Interviewer: What is the target, and where does the binder sit?

Designer: It is a response regulator from Cyanophyceae, possibly just one domain. The binder, a nanobody, sits against a largely hydrophobic helical face beside a strand and loop. All structures and binding effects here are computed, not measured.

Interviewer: The target sequence is: MNEICVHPDQCLAGIQVLLVEDEVDVAFLLQFILKNAGAEVVWVRSVSKAFEQLQYSQPDILVCDVKLPDQNGDRLIQQIRQLEMGTSLHLPAIALSSYTREISAEKMIKAGFERFLPKDFDAEQLISSVLALI

The starting nanobody, numbered sequentially rather than by an antibody scheme, is: EVQLVESGGGLVQPGGSLTLSCAASGFTFSSYIMAWYRQAPGKKRELVAGITSGSSTVYMDSVKGRFTISRDNAKNSVYLQMNSLRAEDTAVYYCARIADDSEGGPGEADSWGQGTLVTVSS

Modelled complex:
Amino acid sequence: MNEICVHPDQCLAGIQVLLVEDEVDVAFLLQFILKNAGAEVVWVRSVSKAFEQLQYSQPDILVCDVKLPDQNGDRLIQQIRQLEMGTSLHLPAIALSSYTREISAEKMIKAGFERFLPKDFDAEQLISSVLALI
Amino acid sequence: EVQLVESGGGLVQPGGSLTLSCAASGFTFSSYIMAWYRQAPGKKRELVAGITSGSSTVYMDSVKGRFTISRDNAKNSVYLQMNSLRAEDTAVYYCARIADDSEGGPGEADSWGQGTLVTVSS
């Protein structure tokens, strides 16, 4: 049965998101959407910083821009999936991209992301995608 | 030195309106995300509205449709138009600059004004 979140500010309560996004304006808007839904957000700006953060915390989900200054997001998720091989661990992951088709959704799913979303700041779509994977 | 000076607070009846203003100086205003926070007695300070350097906006759910954040880069100012005010909007309102490159993670306020009191009471 579809349960609508009765308390929009609580849909993601208790959820820790690792947000990987180098554009400050975009990261602020994304962080606000997620925190307004109750999530805890750790924001980093690069693939290397994402790996540093993963050494010290266990986020419930990764939300990652496909274009980053040091490497692309497909490289990040590929390395994470390699580290997960042979274990019972799995970090759910959403790829974010602009409406340009420079990097296809098919490529990102093959690299290891569960979802691919355009960066159009639709708060409901982002929140529902996170809920579907946690 | 970064300075943020709020004005426009006061006493207003429920259903009324106020416009808050924040004059900024000491930094390249047009390059920063600016925000309004509020703190009611006994409550934690919370983000009310934010406006990016590109003028995209976000609002907390309880103020959507009633509050409007805007900026005027020529005047180094950010505004909060508050309409249809309710008793629960009573708080000290703070103008804030959002860090764009802090070591602790960008997206947090790194500078604050002194605050302006808004009281909604009949």
């Amino acid at each position: 049965m579809n349960e609508i979140c009765v308390h929009p500010d609580q849909c993601l309560a208790g959820i820790q998101v690792l947000l990987v996004e180098d554009e400050v304006d975009v990261a602020f808007l994304l962080q606000f959407i997620l925190k307004n839904a109750g999530a805890e957000v750790v924001w980093v700006r690069s693939v290397s910083k994402a790996f540093e953060q993963l050494q010290y915390s266990q986020p419930d989900i990764l939300v990652c821009d496909v274009k980053l200054p040091d490497q692309n997001g497909d490289r990040l998720i590929q390395q994470i999936r390699q580290l997960e091989m042979g274990t019972s661990l799995h970090l759910p992951a959403i790829a974010l991209s602009s409406y340009t088709r420079e990097i296809s959704a098919e490529k990102m799913i093959k690299a290891g992301f569960e979802r691919f979303l355009p960066k159009d700041f639709d708060a409901e779509q982002l929140i529902s995608s996170v809920l579907a994977l946690i | 030195e970064v300075q943020l000076v709020e004005s426009g607070g006061g006493l207003v009846q429920p259903g009324g309106s106020l416009t808050l203003s924040c004059a900024a100086s000491g930094f390249t205003f047009s390059s920063y995300i600016m925000a309004w926070y509020r703190q009611a007695p006994g409550k934690k300070r919370e983000l009310v509205a934010g406006i990016t350097s590109g003028s995209s906006t976000v609002y907390m759910d309880s103020v959507k449709g009633r509050f409007t954040i805007s900026r005027d880069n020529a005047k180094n100012s950010v505004y909060l138009q508050m309409n249809s005010l309710r008793a629960e909007d009573t708080a000290v309102y703070y103008c804030a600059r959002i860090a764009d490159d802090s070591e602790g993670g960008p997206g947090e306020a790194d500078s604050w004004g002194q605050g302006t009191l808004v009281t909604v009471s009949s």

In the first trial, would its V58W, D100N variant bind less well?

Designer: Yes, far less well, by prediction. Binder Val58 rests against target Phe28 and Phe32, while binder Asp100 only grazes the target. The variant has no reliable pose. Tryptophan may crowd the phenylalanines, though the two mutations can't be separated.

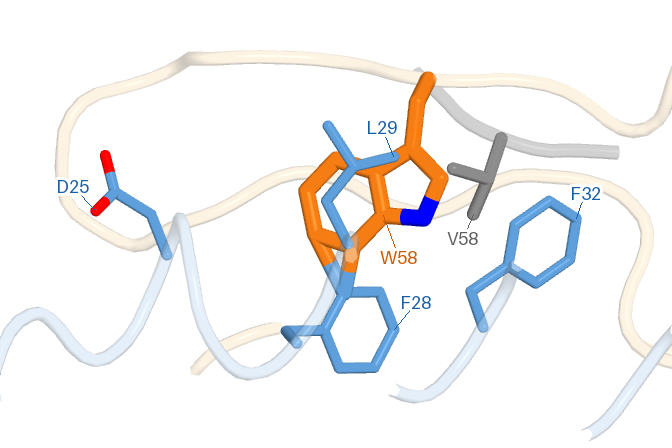
V58W beside target Phe28 and Phe32, with the old side chain gray, the new one orange and target residues blue. Dashes in these pictures mark polar contacts in a single prediction; only those that persist from model to model count as bonds in the text.

Interviewer: Any binding benefit from S53D with D101G?

Designer: None; the pair is a large predicted liability, with no dependable placement. Binder Ser53 hydrogen-bonds to target Asp25, so an aspartate there plausibly brings repulsion. Binder Asp101 only brushes target Arg45.

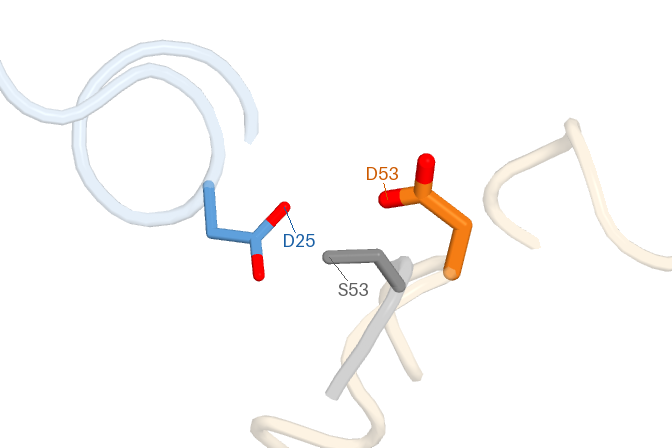
S53D beside target Asp25.

Interviewer: True or false: S53T with Y59K strengthens binding.

Designer: True, predicted binding improves, and this becomes the parent, the design we build on. Binder Thr53 keeps the hydrogen bonds to target Asp25 and adds packing, probably through its extra methyl. Binder Tyr59 skimmed target Phe32, whereas Lys59 forms a salt bridge with target Glu3 and contacts Cys5. Binder Thr57 also gains backbone hydrogen bonds to target Asn2 and Ile4. Either mutation could be responsible.

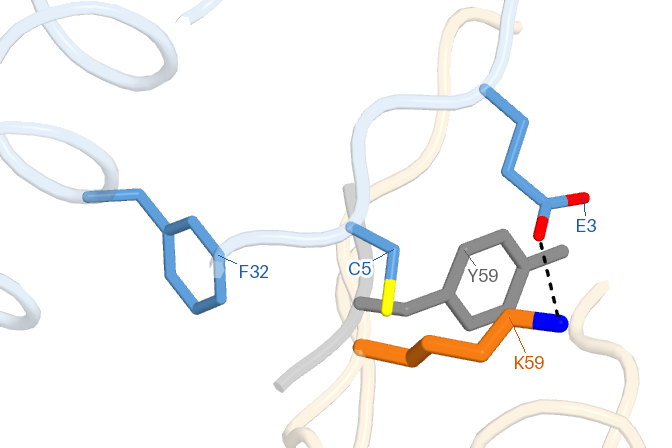
Y59K with target Glu3, Cys5 and Phe32.

Interviewer: Would you expect T52I with S102N to help engage the target?

Designer: No, it should greatly hinder engagement, and no clear pose emerges. Binder Thr52 hydrogen-bonds to target Asp25 and lies against Leu29; isoleucine lacks the hydroxyl for that bond. Binder Ser102 has no stable contact, making it the weaker suspect.

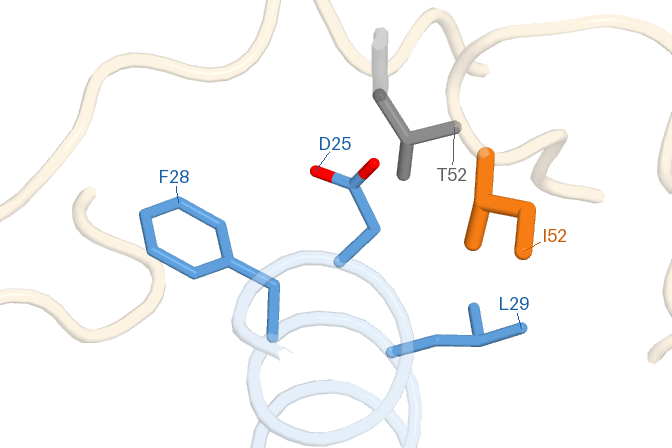
T52I with target Asp25, Phe28 and Leu29.

Interviewer: Would the V58M, I98M variant bind less well than the parent?

Designer: Yes, predicted binding is much weaker, and the pose is uncertain. Binder Val58 and Ile98 both touch target Phe28. Flexible methionines may fit that ring less snugly than branched side chains do.

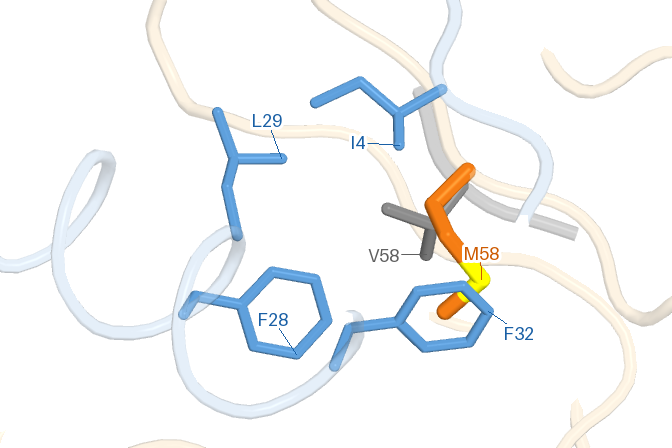
V58M laid onto the parent's pose, near target Phe28 and Phe32.

Interviewer: Any benefit from I33L, S55D and S102I?

Designer: None. They are a severe liability in the model, which can't place the variant reliably. Binder Ile33 sits against target Val24 and Phe28, while binder Ser55 and Ser102 make little or no contact. Leucine's different branching may spoil the fit.

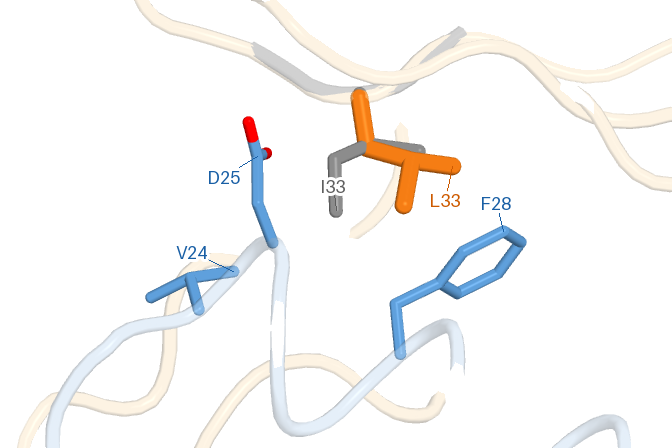
I33L laid onto the parent's pose, near target Val24 and Phe28.

Interviewer: True or false: V58Y with S102G strengthens binding.

Designer: False; computed binding gets far weaker, with no settled pose. Binder Ser102 has no lasting contact to lose, so I suspect tyrosine is too bulky where valine meets target Phe28 and Phe32.

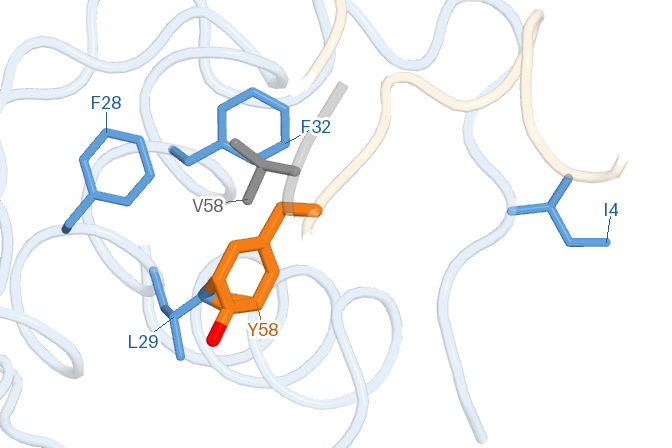
V58Y with target Phe28, Leu29 and Phe32.

Interviewer: Would you expect S102P with P106L to help?

Designer: No, predicted engagement seems unaffected, so the parent stays. Binder Pro102 gains packing against target Trp43 and Arg45. Binder Pro106 rested on that tryptophan, but Leu106 only skims it. Gain and loss may cancel.

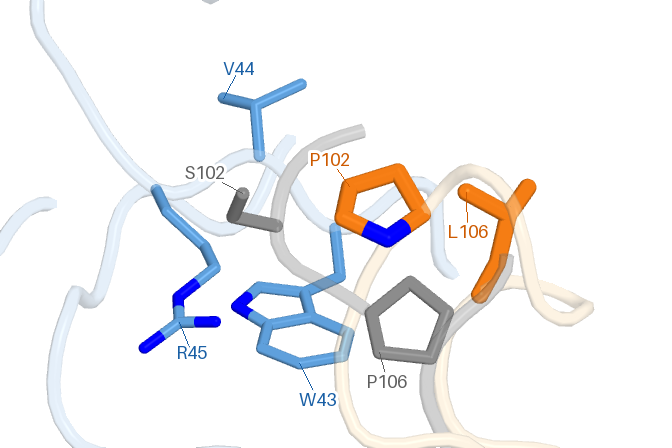
P106L and S102P with target Trp43, Val44 and Arg45.

Interviewer: Would the I33K, K59W variant bind less well than the parent?

Designer: Yes, it is predicted to be far weaker and lacks a trustworthy pose. I33K puts a charge where isoleucine meets hydrophobic target Val24 and Phe28, and K59W removes the salt bridge to target Glu3. Either could hurt.

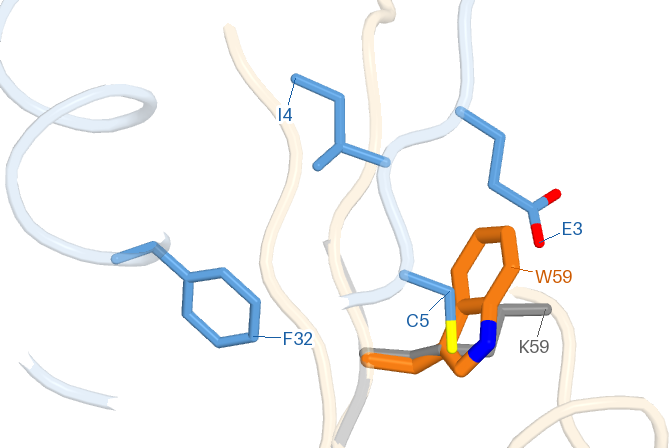
K59W laid onto the parent's pose, near target Glu3, Cys5 and Phe32.

Interviewer: Any binding benefit from S56R with S102E?

Designer: Yes, a predicted benefit, and both carry forward. Binder Ser56 touched target Asn2; the longer Arg56 lies against target Leu29 and hydrogen-bonds to the backbone of Met1, Lys119 and Phe121. Binder Glu102 gains contact with target Arg45, where opposite charges may help, and binder Ile33 picks up target Asp25. Neither mutation can take sole credit.

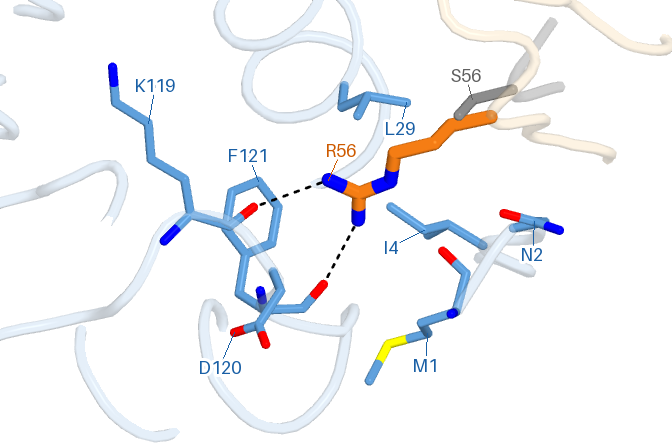
S56R with target Met1, Leu29, Lys119 and Phe121.

Interviewer: True or false: K59Y, A99S and P106L together strengthen binding.

Designer: True, modelled binding improves, giving a new parent. Binder Leu106 covers target Trp43 and Arg45, where proline met only the tryptophan. A99S trades a faint touch on target Val24 for one on Trp43. Restoring binder Tyr59 gives up the salt bridge to target Glu3 and a backbone bond to Ile4, and binder Arg56 loses its bonds to target Lys119 and Phe121. The contacts therefore don't fully explain the gain. P106L brought no net benefit alongside S102P, so its effect may depend on its neighbours.

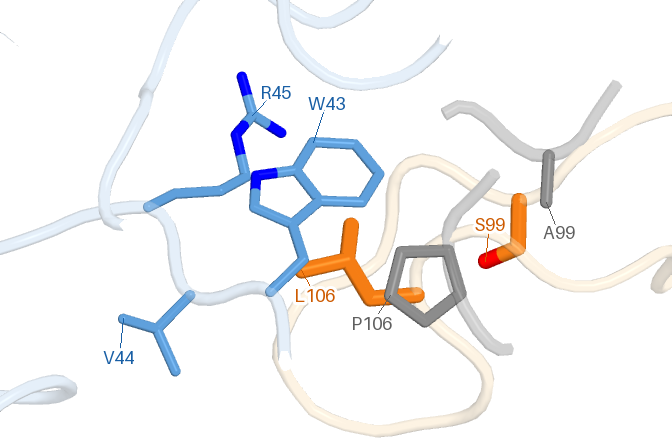
P106L and A99S with target Trp43, Val44 and Arg45.

Interviewer: Would you expect T52Y, V58Y and E102Y to help?

Designer: No, they should hinder engagement badly, and no convincing pose remains. Bulky rings replace binder Thr52, which bonds to target Asp25, and binder Val58, beside the target's phenylalanines, so crowding is plausible. Also gone is binder Glu102, which in this parent hydrogen-bonds to target Arg45's backbone and contacts Lys49.

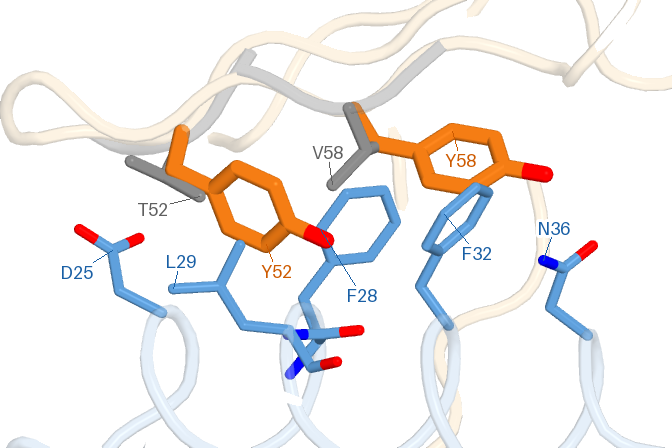
T52Y and V58Y laid onto the parent's pose, near target Asp25, Phe28 and Phe32.

Interviewer: Would the I33V, G54N, V58M variant bind less well than the parent?

Designer: Yes, far less well in the prediction. The shorter binder Val33 keeps target Phe28 but loses Val24. Binder Asn54 lacks glycine's backbone hydrogen bond to target Asp25, and binder Thr52 loses its bond there too. Binder Met58 adds contact with target Leu29, apparently too little to compensate.

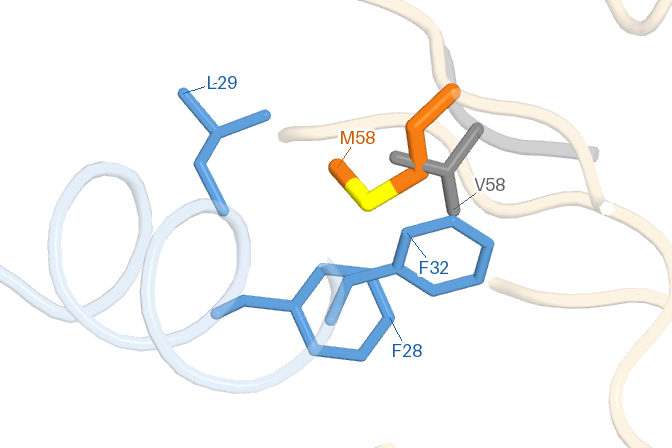
V58M with target Phe28, Leu29 and Phe32.

Interviewer: Any benefit from R56V with D100W?

Designer: None. The pair is a predicted liability, though a milder one. Binder Val56 still meets target Leu29, and binder Trp100 keeps the packing against target Val24 and the backbone bond to Arg45. These unchanged contacts don't explain the decline.

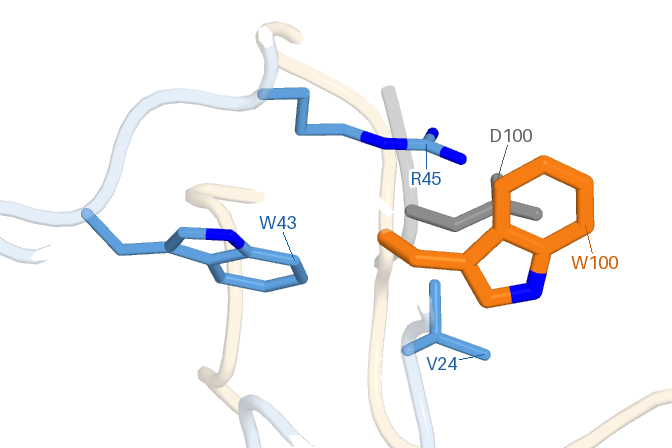
D100W with target Val24, Trp43 and Arg45.

Interviewer: True or false: T52E with R56W strengthens binding.

Designer: False; predicted binding gets much weaker, and placement is unreliable. T52E swaps a hydroxyl bonded to target Asp25 for a carboxylate that probably repels it. R56W puts a rigid ring where a flexible chain lay against target Leu29.

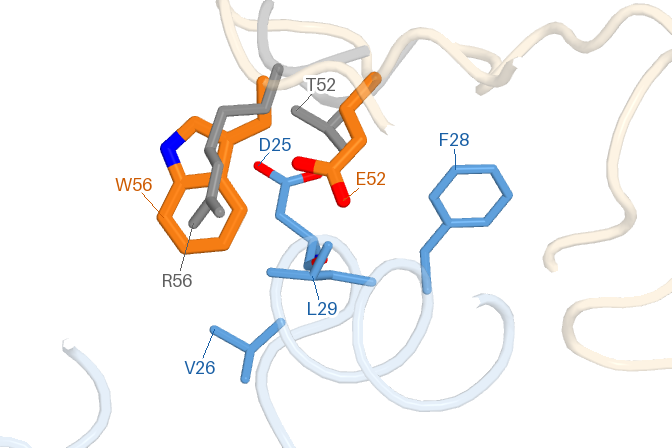
T52E and R56W with target Asp25, Phe28 and Leu29.

Interviewer: Which design comes out best overall?

Designer: The parent from the eleventh trial, which differs from the start by S53T, S56R, A99S, S102E and P106L. It is predicted to bind far better than the start, with moderate confidence in its interface. Its sequence is: EVQLVESGGGLVQPGGSLTLSCAASGFTFSSYIMAWYRQAPGKKRELVAGITTGSRTVYMDSVKGRFTISRDNAKNSVYLQMNSLRAEDTAVYYCARISDDEEGGLGEADSWGQGTLVTVSS

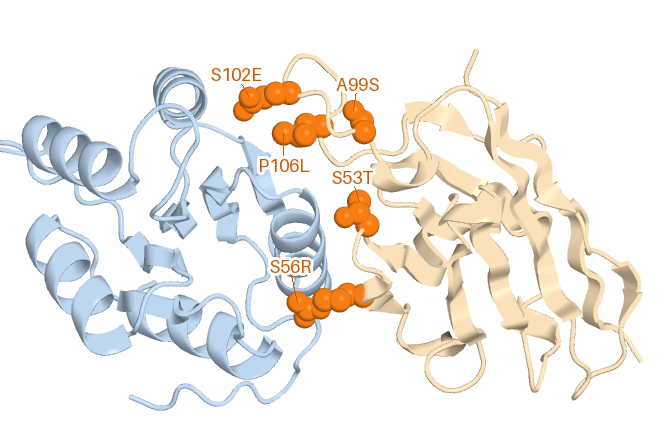
The final complex, with the target pale blue, the binder pale orange and side chains that differ from the start as orange spheres.

Interviewer: What does this target want from a binder?

Designer: The predictions favor branched hydrophobic side chains over target Val24, Phe28 and Phe32, supplied by binder Ile33, Leu47, Val58 and Ile98. Around target Asp25, they favor small, neutral hydrogen-bonding residues in CDR2: binder Thr52, Thr53 and Gly54, with Arg56 nearby against target Leu29.

In CDR3, the favored design sets binder Asp100, Glu102 and Glu103 near target Arg45 and Lys49, with a salt bridge from Glu103 to the lysine. Binder Leu106 adds hydrophobic contact with target Trp43.

The predictions argue against larger side chains at binder position 58, acids facing target Asp25, and replacing binder Ile33 or Thr52. Every trial combines mutations, so these preferences remain inferences.